# Mutating an antibody against phosphoribosylpyrophosphate synthetase

The target is phosphoribosylpyrophosphate synthetase from Bacteroidota, possibly just one domain of it: MENYDTLSEAISNLQTRGYTVDFNLKEKHLECNALKLKIHPEDFDVDEMHRFEGMSSTDDNSVLYAISSKNGIKGLLVDAYGVYAENISEAMRKKLR

The starting antibody Fv, numbered sequentially along each chain, is: VH: QVQLVESGGGVVQPGRSLRLSCAASGFTSSDDYMHWVRQAPGKGLEWVAIIYYDGNQKYYADSVKGRFTISRDNSKNTLHLQMNSLRAEDTAIYYCARETYDDSGGEHTTMMDVWGQGTTVTVSS VL: QSVLTQPPSVSEAPRQRVTISCSGSSSNIYLPLANWYQQFPGKAPKLLIYYGNKRPSGVSDRFSGSKSGTSASLAISGLQSEDEAYYYCAANDYKSYTTVFGGGTKLTVL

This is the structural model for those sequences.
Amino acid sequence: MENYDTLSEAISNLQTRGYTVDFNLKEKHLECNALKLKIHPEDFDVDEMHRFEGMSSTDDNSVLYAISSKNGIKGLLVDAYGVYAENISEAMRKKLR
Amino acid sequence: QVQLVESGGGVVQPGRSLRLSCAASGFTSSDDYMHWVRQAPGKGLEWVAIIYYDGNQKYYADSVKGRFTISRDNSKNTLHLQMNSLRAEDTAIYYCARETYDDSGGEHTTMMDVWGQGTTVTVSS
Amino acid sequence: QSVLTQPPSVSEAPRQRVTISCSGSSSNIYLPLANWYQQFPGKAPKLLIYYGNKRPSGVSDRFSGSKSGTSASLAISGLQSEDEAYYYCAANDYKSYTTVFGGGTKLTVL
Repeated sequence: MENYDTLSEAISNLQTRGYTVDFNLKEKHLECNALKLKIHPEDFDVDEMHRFEGMSSTDDNSVLYAISSKNGIKGLLVDAYGVYAENISEAMRKKLR
Repeated sequence: QVQLVESGGGVVQPGRSLRLSCAASGFTSSDDYMHWVRQAPGKGLEWVAIIYYDGNQKYYADSVKGRFTISRDNSKNTLHLQMNSLRAEDTAIYYCARETYDDSGGEHTTMMDVWGQGTTVTVSS
Repeated sequence: QSVLTQPPSVSEAPRQRVTISCSGSSSNIYLPLANWYQQFPGKAPKLLIYYGNKRPSGVSDRFSGSKSGTSASLAISGLQSEDEAYYYCAANDYKSYTTVFGGGTKLTVL
């Protein structure tokens, strides 16, 4: 697992490496609302995963995923584990770990 | 099958208002997006506005922000464009268009494949 | 304002192949998902290509699209006189949630 300094540094680095789309996590797919794009688990892979710990809050932990699709769409997903992990399908959970 | 018919175009003086309507038929509500796209005489297509299926997300071209309001009534399958403070450069044919998800094996991306035939707005000074 | 650049016109002989390019100056325009439209005078635009390279049902396989991060192109093979029309590219600006059209390209079949 690669080391990181901050979430914002990782985001900036990955954006210069072509991960420019901002993904949101939904129950059965990834979504980019601005592009009206939905990507199902069978159509994307996680290229990198980075963990970041917040200060004192128990919900401050986040995971940054660098994701590529079969059709070459590259983007980022920031996921706060404790809130969303139980609201996604098994197929999504397996793809995101 | 889906059809779109625009109405409400006409000739108006600068500074006045018009309200355009787009009636849709053959359409069931779901994940869709409705657009207004205009074309000035002898010019290319210019995107004007989008509204998302729930009616809450709305975005506009810079040239019309603050003057135009897009809205939809899903119970009546209608789309509207309220055009205030009209200017000569707003003279155009106005099209409504529907954008829906591709159904080929899953929803990946959208198509803006259904267009009306347009309604003409002329703002004459 | 974001701008998509197309050649103002292209021409080619019948039965030949032509390409029409589309490029953007802003990094916020997502060209890999570019769409292409055909428009005859006095008619509404017709979608030819979406998602950079997909054809809707009923569009001839003489029309094809290609996509990259910096440009998109439409190719028309086996040119016919009925292909004489205007062609527009369009793409989304993923920062402003808006759509941008290119200026259009007039295709003349010689």

Every structure and binding outcome here is computed rather than measured.

## Heavy-chain D31I/Y52R/T109S

Does binding drop with D31I/Y52R/T109S? Yes, the predicted drop is large. In the starting design, heavy-chain D31 forms a salt bridge with target K38, Y52 hydrogen-bonds to the backbone of target N33, and T109 grazes target K36. Isoleucine cannot supply that salt bridge, but the mutant cannot be placed reliably, so the cause stays open.

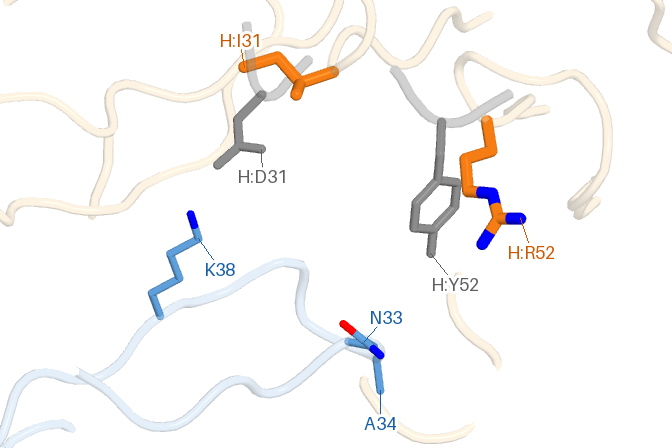
Heavy-chain Y52R and D31I near target N33, A34 and K38, with old side chains gray, new ones orange and target residues blue. In every panel, a dashed line is a polar contact in that particular model; only those that persist from model to model count as bonds in the text.

## Heavy-chain I50V

Is I50V a worse binder than the incumbent? No, it is predicted to bind about the same. This CDR-H2 isoleucine only brushes target K36, and the shorter valine loses touch, while heavy-chain Y52 moves against that lysine. The marginal contact seems dispensable, and the starting design stays.

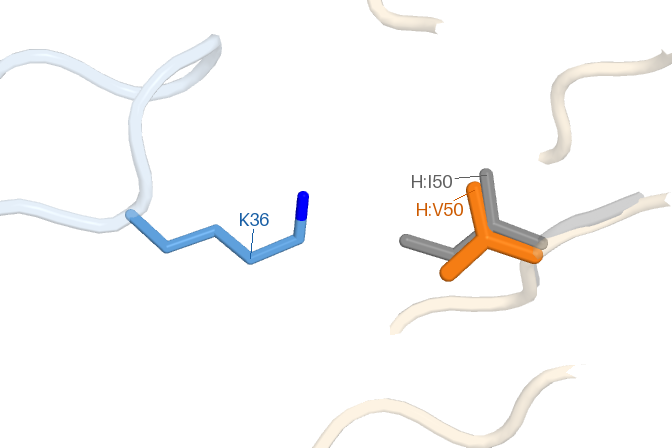
Heavy-chain I50V beside target K36.

## Light-chain N92V

Is N92V neutral for binding? No, it is predicted to help. The CDR-L3 asparagine skims target A34, L35 and K36, whereas valine settles against L35. A nonpolar side chain probably suits this leucine, which light-chain Y30 and L33 also contact. This mutant becomes the incumbent.

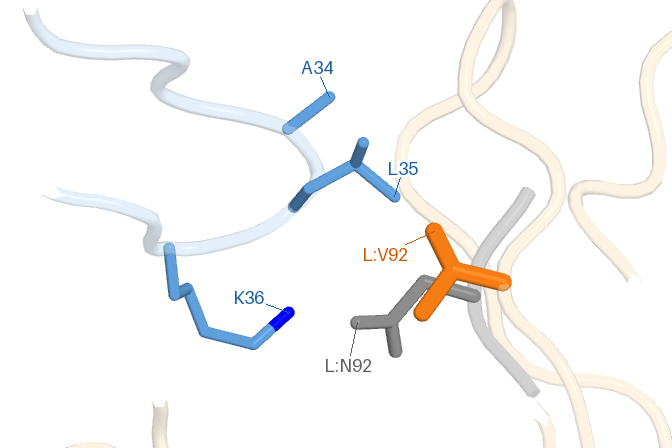
Light-chain N92V with target A34, L35 and K36.

## Heavy-chain H108E

Does H108E improve binding? Yes, the prediction is an improvement. Like the histidine, this CDR-H3 glutamate lies against target K38 and pairs with it backbone to backbone. It also adds a hydrogen bond to target H40, a plausible source of the gain, since carboxylates are good acceptors. H108E is carried forward.

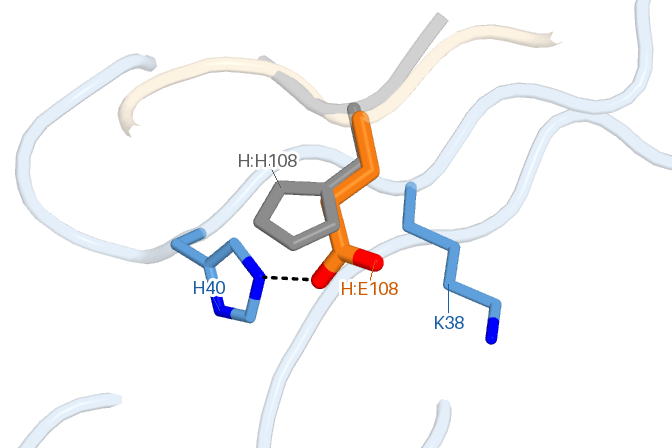
Heavy-chain H108E with target K38 and H40.

## Heavy-chain E99Y

Should E99Y count as a gain in binding? No, it is expected to lose binding. Tyrosine still rests against target K36 but cannot make the salt bridge that glutamate offers from CDR-H3. Heavy-chain Y101 also loses a hydrogen bond to that lysine's backbone. New contacts elsewhere do not compensate, suggesting that K36 needs a charged partner.

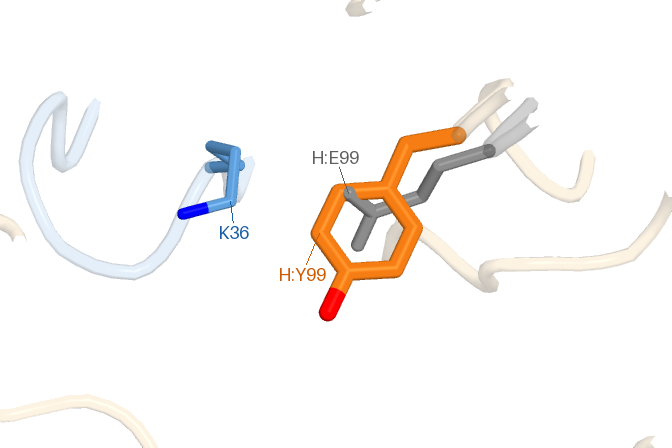
Heavy-chain E99Y beside target K36.

## Heavy-chain T109P

Would T109P bind better or worse than the incumbent? Neither, according to the prediction. Threonine and proline both just skim target K36 and L37. Nearby hydrogen bonds are traded: heavy-chain G106 gains one with the backbone of target H40, while Y101 loses its bond to the backbone of target K36. The incumbent keeps threonine.

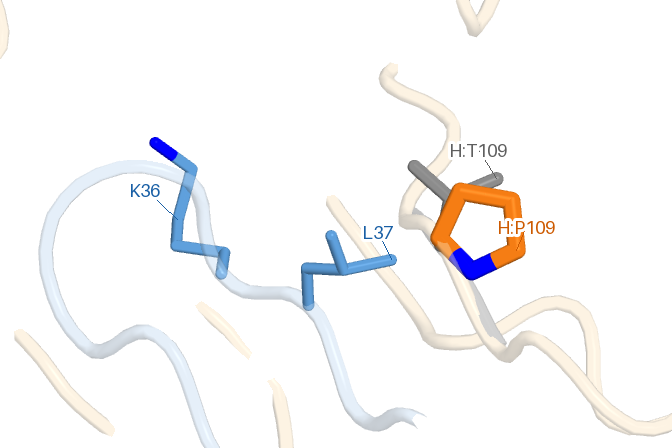
Heavy-chain T109P with target K36 and L37.

## Heavy-chain D31N/Y101S/E107L

Does binding fall with D31N/Y101S/E107L? Yes, it is predicted to fall sharply. Heavy-chain N31 lacks the salt bridge to target K38, and S101 gives up the tyrosine's contacts with target K36 and K38. L107 still lies against target I39, D43 and N71 but loses glutamate's hydrogen bonds to target S69 and N71. Any of these losses could contribute.

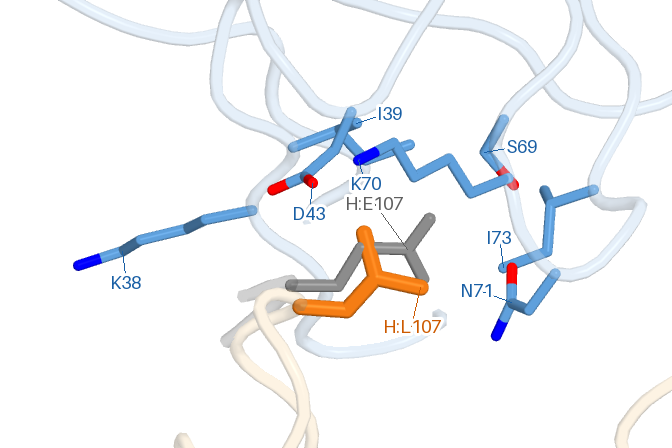
Heavy-chain E107L with target K38, I39, D43, S69, K70, N71 and I73.

## Heavy-chain E99G and light-chain Y30N/Y51F

Is this mutant, with E99G and Y30N/Y51F, a poorer binder than the incumbent? Yes, far poorer in the prediction. Glycine removes the salt-bridge partner of target K36. In the incumbent, light-chain Y30 covers target V21, L35 and I73, a greasy patch ill suited to asparagine, and Y51 meets target L37, N71 and I73. The mutant has no dependable modeled placement, so its own contacts are unknown.

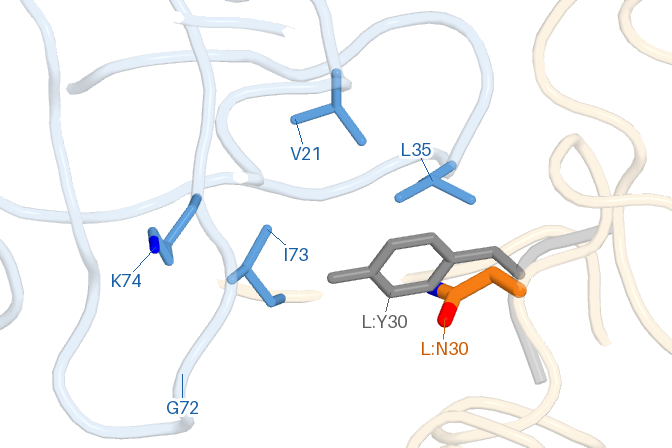
Light-chain Y30N, with the mutant laid onto the earlier design's pose, near target V21, L35, G72, I73 and K74.

## Heavy-chain Y52V

Is Y52V a neutral change? No, it is predicted to be detrimental. The CDR-H2 tyrosine hydrogen-bonds to the backbone of target N33, while valine makes no lasting contact. Heavy-chain Q57 and Y101 also lose hydrogen bonds to target N33 and K36, respectively. Tyrosine's reach and hydroxyl probably help secure this edge.

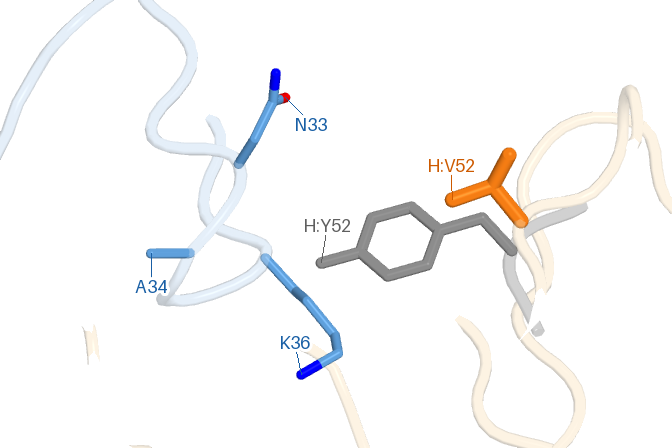
Heavy-chain Y52V with target N33, A34 and K36.

## Heavy-chain Y101H/E107K and light-chain Y30I

Do Y101H/E107K and Y30I add up to an improvement? No, the prediction is a large regression. Heavy-chain H101 abandons target K36 and K38, and K107 leaves target I39, D43, S69 and N71. Light-chain I30 only grazes the hydrophobic patch that tyrosine covers. The salt bridge from heavy-chain D31 to target K38 also disappears, so the damage is too widespread to assign.

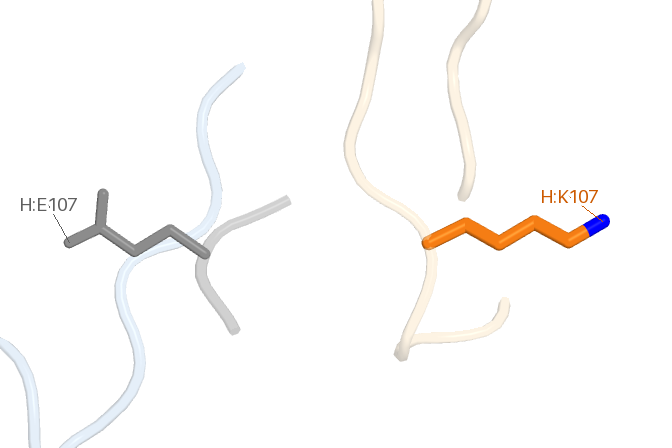
Heavy-chain E107K, with the old binder laid onto the new pose and no target residue close enough to draw.

## Heavy-chain G106N/T109P and light-chain P32L

Do G106N/T109P and P32L gain binding? Yes, a gain is predicted. Where glycine makes only glancing contact, heavy-chain N106 pairs backbones with target H40 and rests against target E42 and D43. P109 now sits against target L37. Light-chain L32 reaches target G72 and I73, extending the nonpolar contact where proline had none to speak of.

T109P was neutral alone, so the gain presumably needs at least one of its companions. All three mutations enter the incumbent, even though heavy-chain E107 now sits near the like charge of target D43.

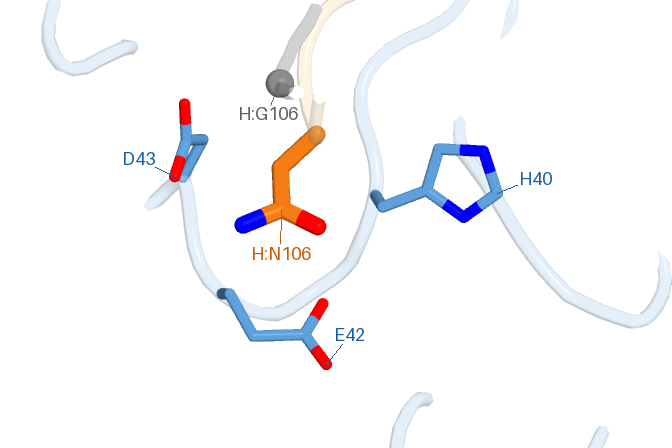
Heavy-chain G106N with target H40, E42 and D43.

## Heavy-chain N106D/E108D and light-chain Y97F

Would N106D/E108D with Y97F bind better or worse? Much worse, by prediction. Heavy-chain D106 would bring negative charge toward target E42 and D43, and the shorter D108 might miss target H40. Light-chain F97 drops the hydroxyl from a ring that sits against target N33 and A34. These remain possibilities, because the modeled complex is too uncertain to read.

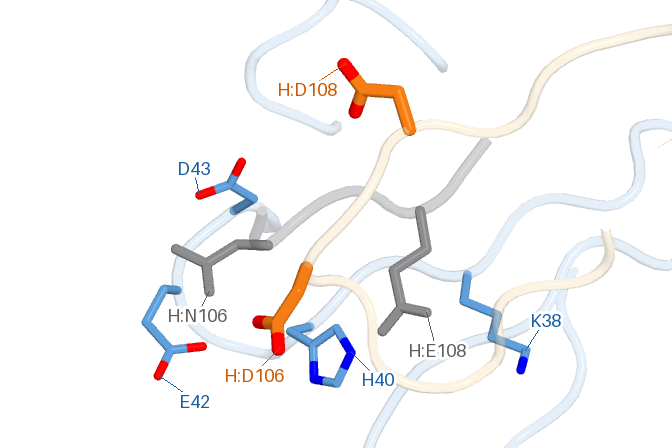
Heavy-chain N106D and E108D, with the mutant laid onto the earlier design's pose, near target K38, H40, E42 and D43.

## Heavy-chain Y33F and light-chain L33I/Y97W

Does binding drop with Y33F and L33I/Y97W? No, predicted binding holds steady. Heavy-chain F33 stays against target K36, and light-chain W97 against target N33 and A34. Light-chain I33 keeps target L35 but loses I73, and heavy-chain Q57 loses its hydrogen bond to target N33. These conservative swaps seem tolerable together, but the incumbent stays.

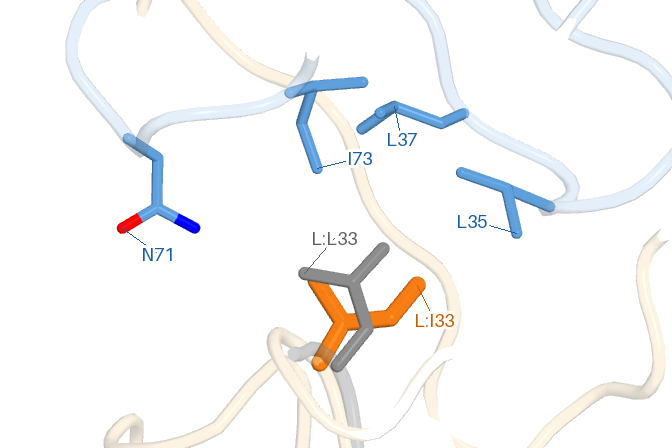
Light-chain L33I with target L35, L37, N71 and I73.

## Heavy-chain Y52H/G105A/T110R

Is Y52H/G105A/T110R a weaker binder than the incumbent? Yes, it is predicted to be far weaker. Heavy-chain H52 loses the hydrogen bond to target N33, and A105 loses glycine's faint contact with target H40. R110 touches target K36 as threonine does, but puts a positive charge beside a lysine. That repulsion may contribute, as may the lost salt bridge between heavy-chain D31 and target K38.

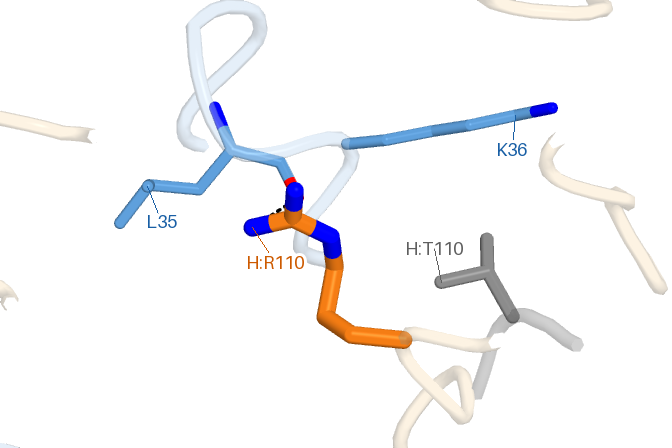
Heavy-chain T110R, with the old binder laid onto the new pose, near target L35 and K36.

## Heavy-chain P109G

Is P109G neutral for binding? No, the prediction says it hurts. Glycine only brushes target K36 and L37, giving up proline's firmer contact with L37. Heavy-chain N106 also loses its hold on target H40, E42 and D43. Since threonine and proline performed alike earlier, the likely problem is that glycine leaves CDR-H3 too flexible.

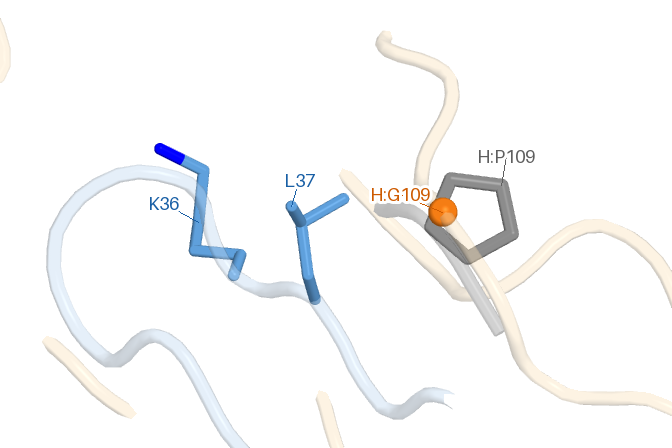
Heavy-chain P109G with target K36 and L37.

## Heavy-chain Y33S/I50R/N106R

Does Y33S/I50R/N106R improve binding? No, a large regression is predicted. Heavy-chain R106 does form salt bridges with target E42 and D43, but S33 and R50 give up close contact with target K36. The antibody shifts, losing the salt bridge to target K38 and its hydrogen bonds to target N33. Attractive new charge pairs do not rescue this combination.

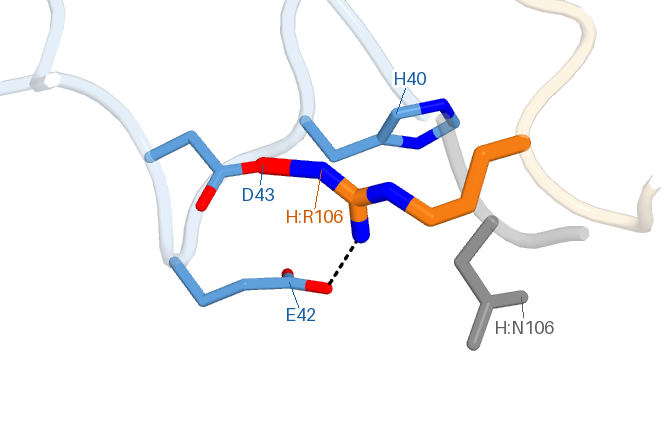
Heavy-chain N106R, with the old binder laid onto the new pose, near target H40, E42 and D43.

## What this target wants

The best design carries heavy-chain G106N/H108E/T109P and light-chain P32L/N92V. It has a confidently modeled interface and is predicted to bind far better than the start.

Its sequence is: VH: QVQLVESGGGVVQPGRSLRLSCAASGFTSSDDYMHWVRQAPGKGLEWVAIIYYDGNQKYYADSVKGRFTISRDNSKNTLHLQMNSLRAEDTAIYYCARETYDDSGNEEPTMMDVWGQGTTVTVSS VL: QSVLTQPPSVSEAPRQRVTISCSGSSSNIYLLLANWYQQFPGKAPKLLIYYGNKRPSGVSDRFSGSKSGTSASLAISGLQSEDEAYYYCAAVDYKSYTTVFGGGTKLTVL

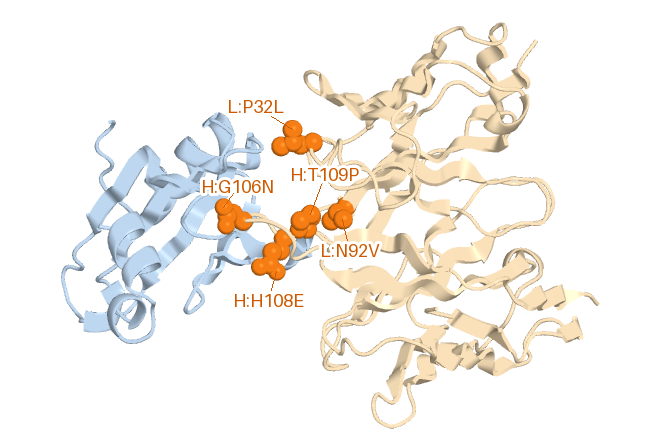
The final complex, with the target pale blue, the binder pale orange and side chains that differ from the start shown as orange spheres.

The predictions favor acidic and aromatic partners for the target's K36 and K38. Heavy-chain E99 and D31 supply the salt bridges, and Y33 and Y101 supply the rings, although only E99 was tested alone.

Along the rest of CDR-H3, they favor heavy-chain E108 for its hydrogen bond to target H40, and a less flexible residue than glycine at 109. Neutral N106 fits beside target E42 and D43 as part of a successful combination. At the edge formed by target N33, heavy-chain Y52 provides a long side chain that hydrogen-bonds to the backbone.

The target's hydrophobic patch of V21, L35, L37 and I73 appears to want nonpolar and aromatic cover. Light-chain V92 has the clearest support, joined by Y30, L32, L33 and Y51.

The predictions argue against removing the charge at heavy-chain 99, shortening Y52 or putting glycine at 109. With less certainty, because the mutations came in groups, they also discourage shrinking heavy-chain Y101 or light-chain Y30, and placing positive charge near target K36.